# Mutating a nanobody against 3-ketoacyl-ACP reductase

The target was 3-ketoacyl-ACP reductase from Pseudomonadota: MPPALPALVDTDDATFDSLFAVNVKGSFNSMRQAATRLSQGGSVVNFSTSVIGLALPGYSVYGASKAAIETMTTIFAKELRGKNITVNAIAPGPTATALFLNGKTAETIERMSKMAALERLGTPDDIAAAVDFLAGPDSRWVNGQTLRANGGLV

The starting nanobody, numbered sequentially along its chain, was: QVQLVESGGGLVQAGGSLRLSCAASGFDSDFRVNGWYRQAPGKQRELVAAIIDNDEIYYADFVEGRFTISRGNAKNTVYLQMNSLSVEDTAVYYCATLDVGRRRPTRVYWGQGTQVTVSS

Structure prediction before any mutation:
């Protein structure tokens, strides 16, 4: 969960373009390359965010870029018919990373951790385990889905 | 019970260096974020630096490459090496630990603080 951006009306073109270049075009490029490079039985795991479900002010452009990834995930899974390749997204909640900590007091972090029903932050290992599930052999019937890994946040 | 004890504060001339230490005891370690905060008179407490159990590091913008956070081999001591100090760095420095348990609520713990005074 990155720092909040300006309200939509205050977001300049450079910020909009940067977010979409990194999040949307980056994911698009990765999926396009996967179509030519993955063998039968491969997996694509994209990264969305659980912040979409919170509808927070300052996150409209960021949320939109991540929603674009979710849409591409679903449609690309269908386009890969016949290749036995799964395409999914993971949508993390607040996780103890430098990005999340940026600009926050310890009190704010503790308060945000209580928003999830499990009353804690995720760890990088929590998210890695979910990615490993989606990329591994036990998830071959999970396809075109967004998995929200957020401790019951949304 | 977790206890955090800071040390290494004191009086130093501008341009000088100090090394702060934070010793943690009573920890029950799943995953931790160790941080240094500071509070100057009349100001709010602000994050200076943090080190996460996966060794990811954060520095506030005002640090400008002058400070280095590190952790001892046993992970029970956290250091803040402060170089090129200026009068604006004068504050009480606190260590804090965010205990991120996979099976319990996240908790924050604070030390008592150590004074850093930079004279011109």
């Amino acid at each position: 969960m990155p720092p909040a951006l300006p309200a939509l009306v205050d977001t300049d073109d450079a910020t909009f373009d940067s977010l979409f270049a990194v999040n949307v075009k980056g994911s698009f490029n990765s999926m396009r390359q996967a179509a030519t490079r993955l063998s039968q039985g491969g997996s694509v795991v994209n990264f969305s965010t659980s912040v979409i479900g919170l509808a927070l002010p300052g996150y409209s452009v960021y949320g939109a870029s991540k929603a674009a990834i979710e849409t591409m995930t679903t449609i690309f899974a269908k386009e890969l018919r016949g290749k036995n390749i799964t395409v999914n997204a993971i949508a993390p909640g607040p996780t103890a990373t430098a990005l999340f900590l940026n600009g926050k007091t310890a009190e704010t972090i503790e308060r945000m951790s209580k928003m999830a029903a499990l009353e804690r932050l995720g760890t990088p290992d929590d998210i890695a385990a979910a990615v490993d599930f989606l990329a591994g052999p036990d998830s071959r019937w999970v396809n075109g889905q967004t998995l929200r890994a957020n401790g019951g946040l949304v | 019970q977790v206890q955090l004890v800071e040390s290494g504060g004191g009086l130093v001339q501008a341009g000088g260096s100090l090394r702060l230490s934070c010793a943690a005891s009573g920890f029950d370690s799943d995953f931790r974020v160790n941080g240094w905060y500071r509070q100057a008179p009349g100001k709010q407490r602000e994050l200076v630096a943090a080190i996460i159990d996966n060794d990811e590091i954060y520095y506030a913008d005002f640090v400008e490459g002058r400070f280095t956070i590190s952790r001892g081999n046993a992970k029970n001591t956290v250091y803040l090496q402060m170089n090129s100090l200026s009068v604006e760095d004068t504050a009480v420095y606190y260590c804090a630990t965010l205990d991120v348990g996979r099976r319990r609520p996240t908790r924050v713990y604070w030390g008592q603080g150590t004074q850093v005074t930079v004279s011109s």

Everything said here about structures and binding outcomes was predicted by computer, and none of it was measured.

Design 1. Ile57Leu + Arg102Tyr was expected to help greatly. In the binder's CDR3, Arg102 had hydrogen bonded through its backbone to target Arg120, whereas Tyr102 hydrogen bonded to target Thr123 and lay against Thr123 and Asp126. In CDR2, position 57 only grazed target Ala98 with either side chain, and binder Glu56 lost its packing against target Thr97. The contacts pointed to the tyrosine, although this pair alone could not separate the effects. Both mutations were carried forward.

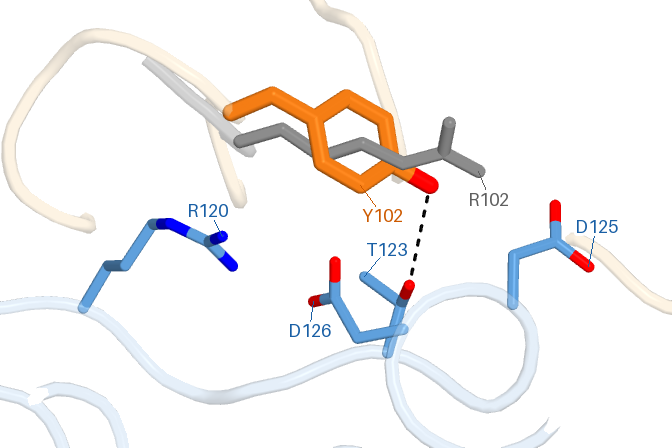
Arg102Tyr, with the old side chain in gray, the new one in orange, and target Arg120, Thr123, Asp125 and Asp126 in blue. Dashes in these pictures mark polar contacts in a single prediction; only those that persist from model to model count as bonds in the text.

Design 2. Tyr102Arg was expected to hurt relative to the best design so far, and tyrosine stayed. Arginine made a backbone hydrogen bond to target Arg120 and a salt bridge with target Asp126, but it gave up target Thr123 and brought its positive charge close to that of Arg120. A neutral ring with a hydroxyl probably suited this patch of mixed charges better.

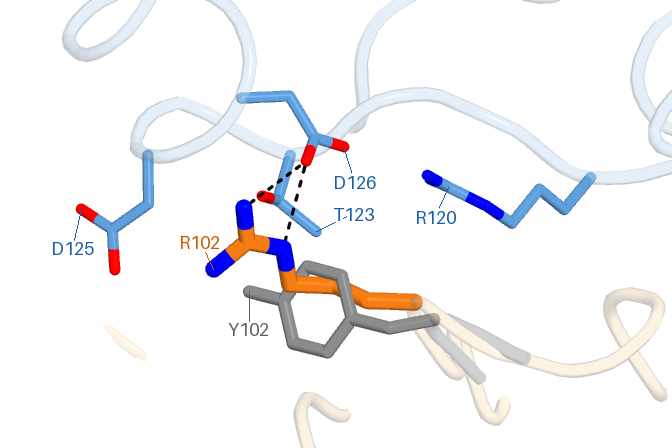
Tyr102Arg beside target Arg120, Thr123, Asp125 and Asp126.

Design 3. Pro105Leu was expected to hurt badly and was dropped. This CDR3 proline had rested against target Glu119, and the leucine variant could not be placed reliably on the target, leaving no new contacts to inspect. Proline restricts the backbone, so it may have held the loop in a shape that fitted.

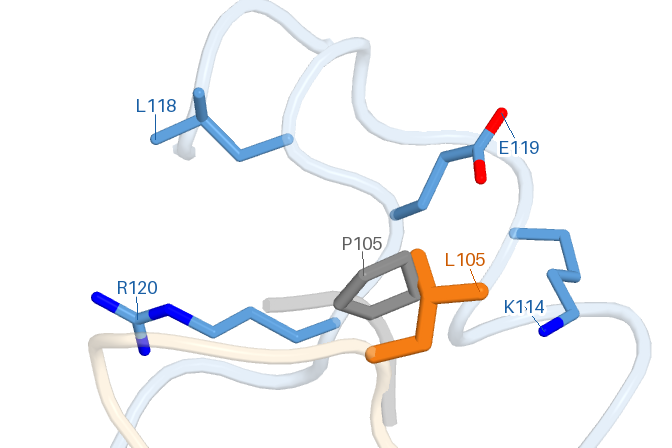
Pro105Leu with target Lys114, Leu118, Glu119 and Arg120.

Design 4. Together, Phe31Tyr + Tyr58Asp were expected to hurt severely, and neither was kept. Phe31 in CDR1 had packed against target Ala96, Thr123 and Pro124, while Tyr58 in CDR2 had touched target Ala98 and Asn102 and hydrogen bonded to the latter. The variant gave no trustworthy model of the complex. A hydroxyl added to a snug site, a ring replaced by a short acid, or both could have been responsible.

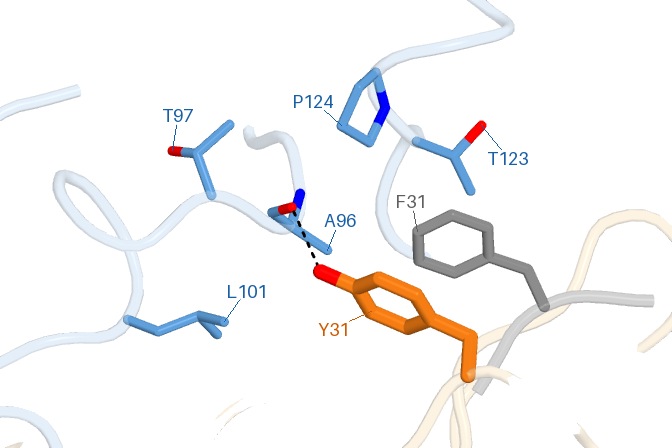
Phe31Tyr with target Ala96, Thr97, Leu101, Thr123 and Pro124.

Design 5. Leu57Glu was expected to hurt, so leucine remained. Both side chains only brushed target Ala98, and the contacts did not explain the difference. One possibility was that another negative charge was unwelcome in an already acidic CDR2.

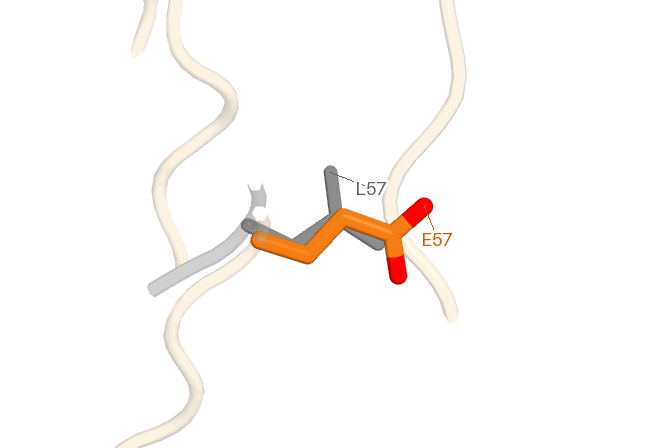
Leu57Glu, with no target residue near enough to draw.

Design 6. The mutation Ile52Tyr was expected to hurt a great deal and was discarded. Ile52 in CDR2 had sat against target Thr97, Ala98 and Leu101. With tyrosine there, the prediction found no dependable binding arrangement. The long, rigid side chain may have needed more room than this part of the target offered.

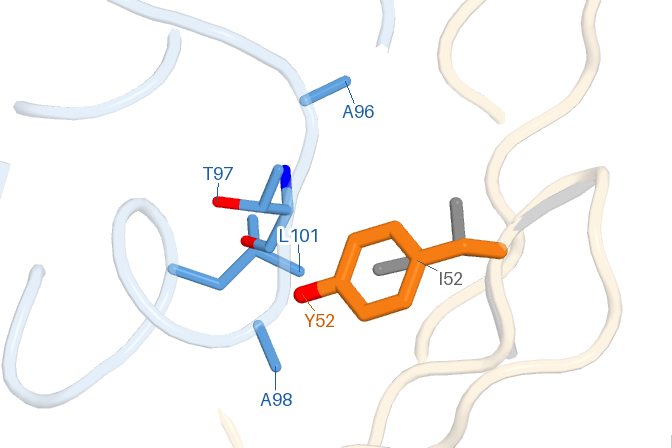
Ile52Tyr laid onto the earlier design's pose, with target Ala96, Thr97, Ala98 and Leu101.

Design 7. Val108Phe was expected to help, and it became part of the best design so far. Valine at this CDR3 position had reached only target Glu110. Phenylalanine spread along the target helix over Ala106, Ile109 and Glu110, and its backbone hydrogen bonded to Glu110. Binder Tyr102 also gained packing against target Arg120. Either the broader packing or the new hydrogen bond could have supplied the benefit.

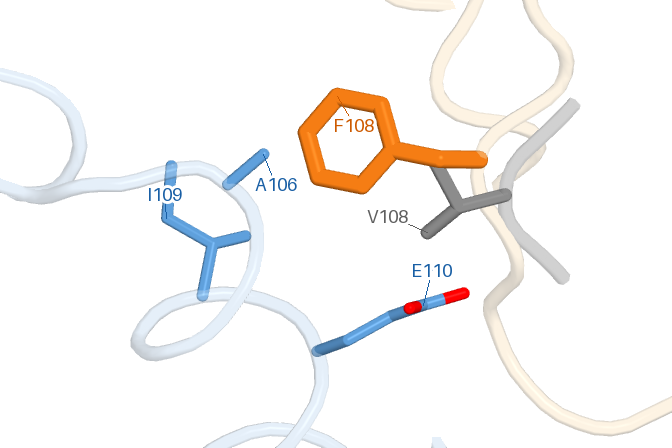
Val108Phe beside target Ala106, Ile109 and Glu110.

Design 8. Phe108His was expected to make little difference, and phenylalanine was retained. Histidine packed against and hydrogen bonded to target Glu110 but no longer covered Ala106 or Ile109, and binder Tyr102 lost its packing on target Arg120. Meanwhile, binder Arg45 gained a backbone hydrogen bond with target Ala106, and binder Tyr58 reached target Leu101 and Gly103. These gains plausibly offset the lost packing.

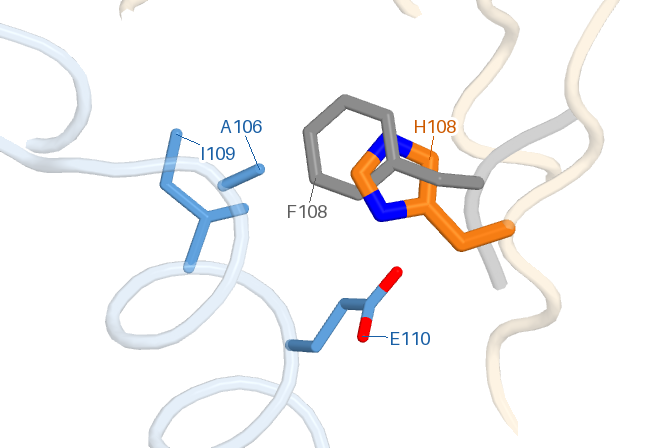
Phe108His beside target Ala106, Ile109 and Glu110.

Design 9. Gly101Asn was expected neither to help nor to hurt, and was not adopted. Either residue at this CDR3 position made only glancing contact with target Arg120, so the added amide apparently found nothing to grip. Binder Val100 lost its contact with target Leu121 at no evident cost.

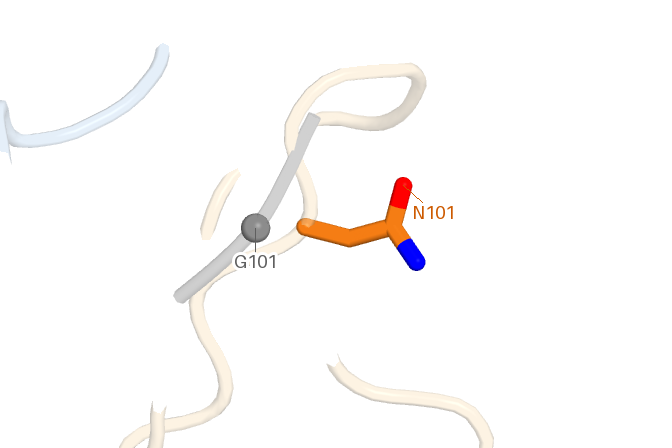
Gly101Asn, with no target residue close enough to show.

Design 10. With Tyr58Phe, binding was expected to stay about the same, and tyrosine was left in place. The ring still lay against target Ala98 and Asn102, although the hydrogen bond to Asn102 disappeared with the hydroxyl. That bond therefore seemed to add little, as often happens when water can satisfy the same groups.

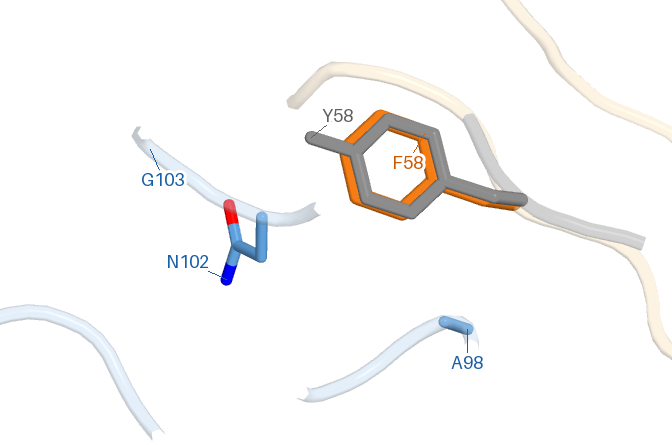
Tyr58Phe with target Ala98, Asn102 and Gly103.

Design 11. Phe31Val was expected to hurt greatly and was rejected. Phenylalanine had spanned target Ala96, Thr123 and Pro124, whereas valine reached only Thr123. Both are hydrophobic, so the loss suggested that this site needed the reach and broad face of the ring to bridge separate stretches of the target chain.

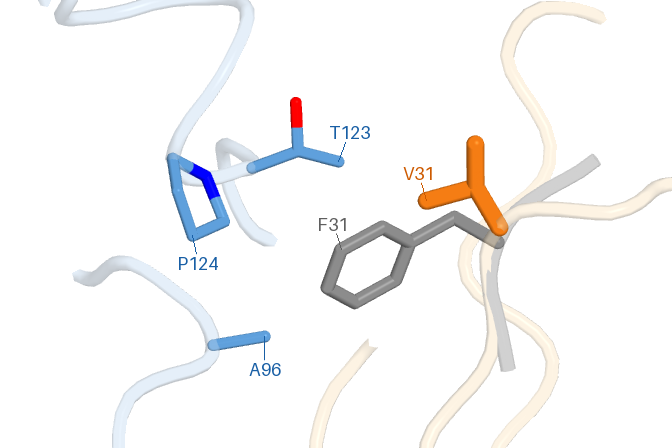
Phe31Val with target Ala96, Thr123 and Pro124.

Design 12. Thr106Met was expected to hurt sharply, so threonine stayed. This CDR3 residue had packed against target Ser113 and Arg120, hydrogen bonded through its backbone to Lys114 and Glu119, and used its hydroxyl to bond to the backbone of Leu121. Methionine kept the packing and the Glu119 bond and touched Leu121, but lost the bonds to Lys114 and Leu121. Binder Leu98 also left target Ile109, and binder Val100 shifted from target Leu121 to Thr123. Extra bulk was apparently a poor substitute for a well placed hydroxyl.

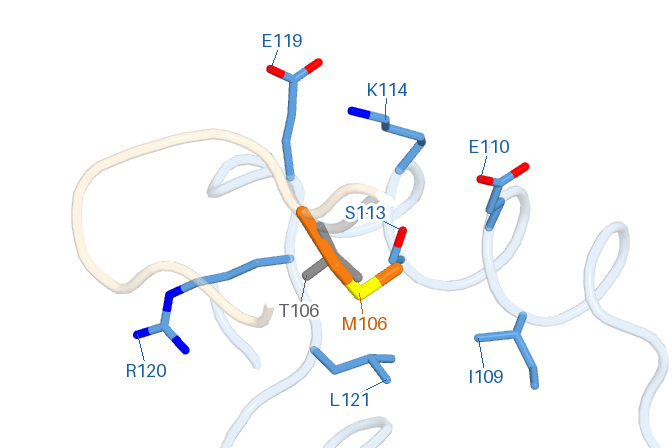
Thr106Met among target residues including Ser113, Lys114, Glu119, Arg120 and Leu121.

Design 13. Leu98Tyr, in CDR3, was expected to hurt badly and was set aside. Both residues touched target Ile109, but the surroundings changed. Binder Tyr102, Thr106 and Phe108 lost their packing on target Arg120, Ser113 and Ala106, respectively, while new contacts formed with target Ser113, Thr123 and Asp125. The larger side chain probably pushed the loop into a less favorable fit.

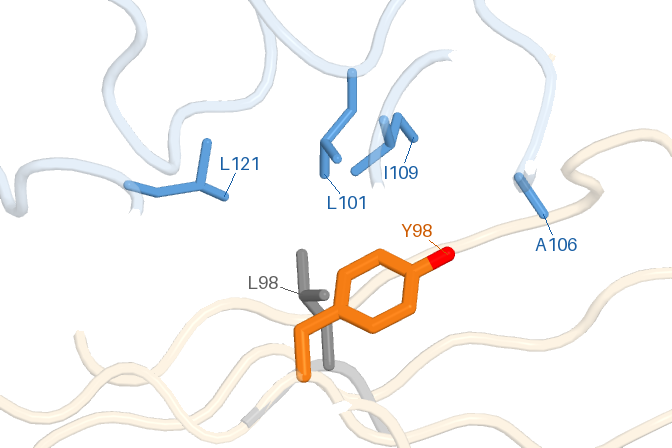
Leu98Tyr with target Leu101, Ala106, Ile109 and Leu121.

Design 14. Gly101Arg was expected to hurt, and glycine was kept. Arginine, like glycine, scarcely met target Arg120, so direct contacts offered no explanation. Because neutral asparagine had been tolerated, repulsion from Arg120 or the greater length of arginine was a likelier cause than a strict need for glycine.

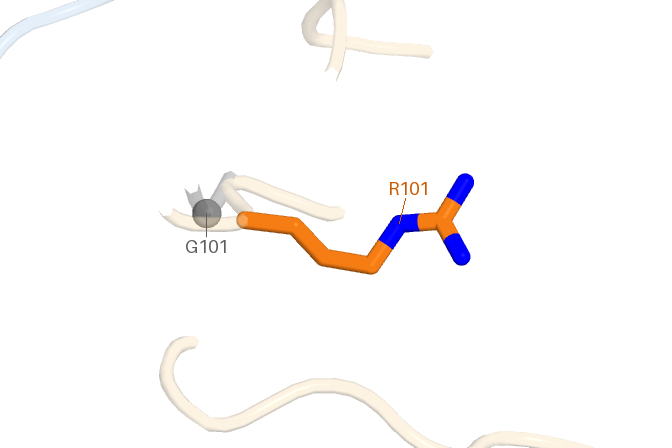
Gly101Arg, with no target residue within drawing distance.

Design 15. The pair Gly101Asp + Thr106Ile was expected to hurt severely and was not carried forward. Binder Asp101 hardly reached target Arg120. Binder Ile106 packed against target Ser113, Lys114, Arg120 and Leu121 and kept the backbone bond with Glu119, but the hydrogen bonds to Lys114 and Leu121 were gone, as was the contact between binder Leu98 and target Ile109. The resemblance to Thr106Met cast suspicion on isoleucine, although a cost from aspartate could not be excluded.

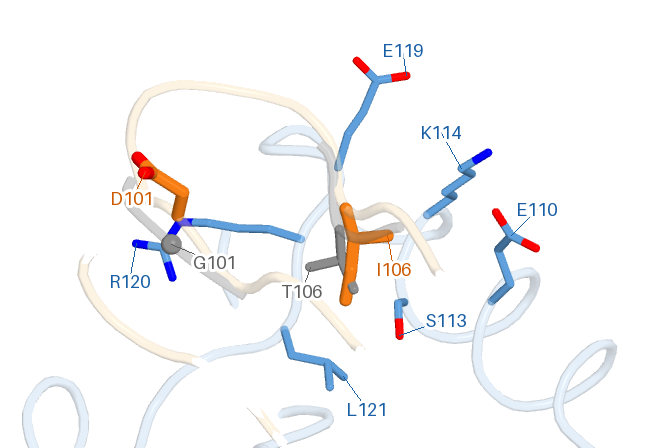
Gly101Asp + Thr106Ile with target Glu110, Ser113, Lys114, Glu119, Arg120 and Leu121.

Design 16. Little change was expected from Phe108Asn, and phenylalanine again remained. Asparagine gave up the ring's packing but hydrogen bonded to target Glu110. In the binder framework, Tyr37 gained contact with target Ile109 and Arg45 with target Ala106, while binder Tyr102 lost its packing on target Arg120. Phenylalanine, histidine and asparagine each made a hydrogen bond to Glu110 that valine had lacked, which suggested that engaging this residue mattered more than having a ring.

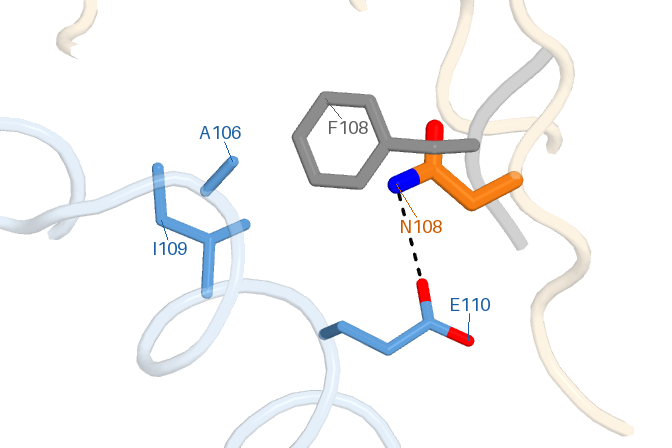
Phe108Asn beside target Ala106, Ile109 and Glu110.

Design 17. Ile52Ala was expected to help and was kept. Isoleucine had packed against target Thr97 and Leu101, whereas alanine only skimmed Ala98. However, Val33 in the binder's CDR1 now settled against target Ala96, Thr97 and Ala98. Binder Tyr37 and Val100 lost their packing on target Ala106 and Leu121, respectively, and binder Thr106 lost its bond to target Lys114. The smaller side chain probably let the target approach Val33, a reading consistent with the poor outcome for bulky tyrosine at position 52.

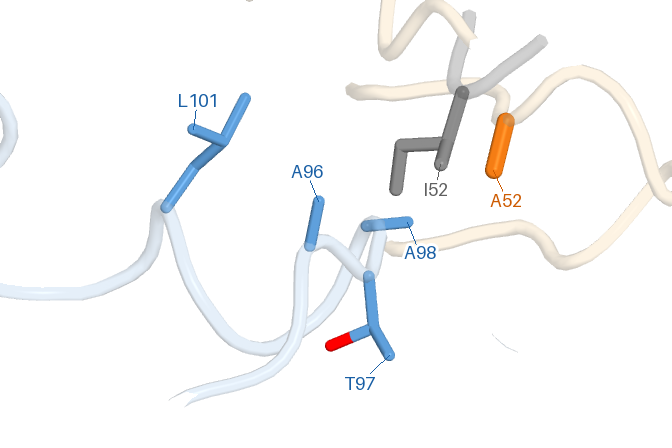
Ile52Ala with target Ala96, Thr97, Ala98 and Leu101.

The best design overall was design 17, which carried Ile52Ala + Ile57Leu + Arg102Tyr + Val108Phe. It was predicted to bind far better than the starting nanobody, and its interface was modelled with confidence.

Its sequence was: QVQLVESGGGLVQAGGSLRLSCAASGFDSDFRVNGWYRQAPGKQRELVAAIADNDELYYADFVEGRFTISRGNAKNTVYLQMNSLSVEDTAVYYCATLDVGYRRPTRFYWGQGTQVTVSS

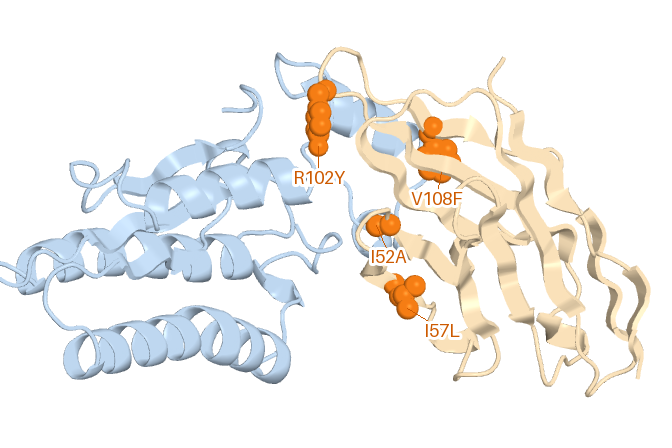
The whole final complex, with the target in pale blue, the binder in pale orange and the side chains that differ from the start as orange spheres.

Along the target stretch from Glu119 to Asp126, the predictions favored a CDR3 with well placed, uncharged polar groups. Binder position 106 did best as threonine, bonding to the backbone of target Leu121, and position 102 as tyrosine, against target Thr123. Proline was preferred at binder position 105. In CDR1, the large nonpolar ring of Phe31 linked target Thr123 and Pro124 to Ala96.

Around target Ala96 to Asn102, the predictions favored a close fit, with a small residue at binder position 52 and packing from binder Val33. Either tyrosine or phenylalanine served at position 58. On the target helix bearing Ala106, Ile109 and Glu110, binder position 108 accepted phenylalanine, histidine or asparagine, each hydrogen bonding to Glu110.

The binder changes that the predictions disfavored were bulky tyrosine at 52 or 98, a small side chain at 31, leucine at 105, and a larger hydrophobic residue in place of Thr106. They also weighed against arginine at 101 or 102, near target Arg120, and against glutamate at 57.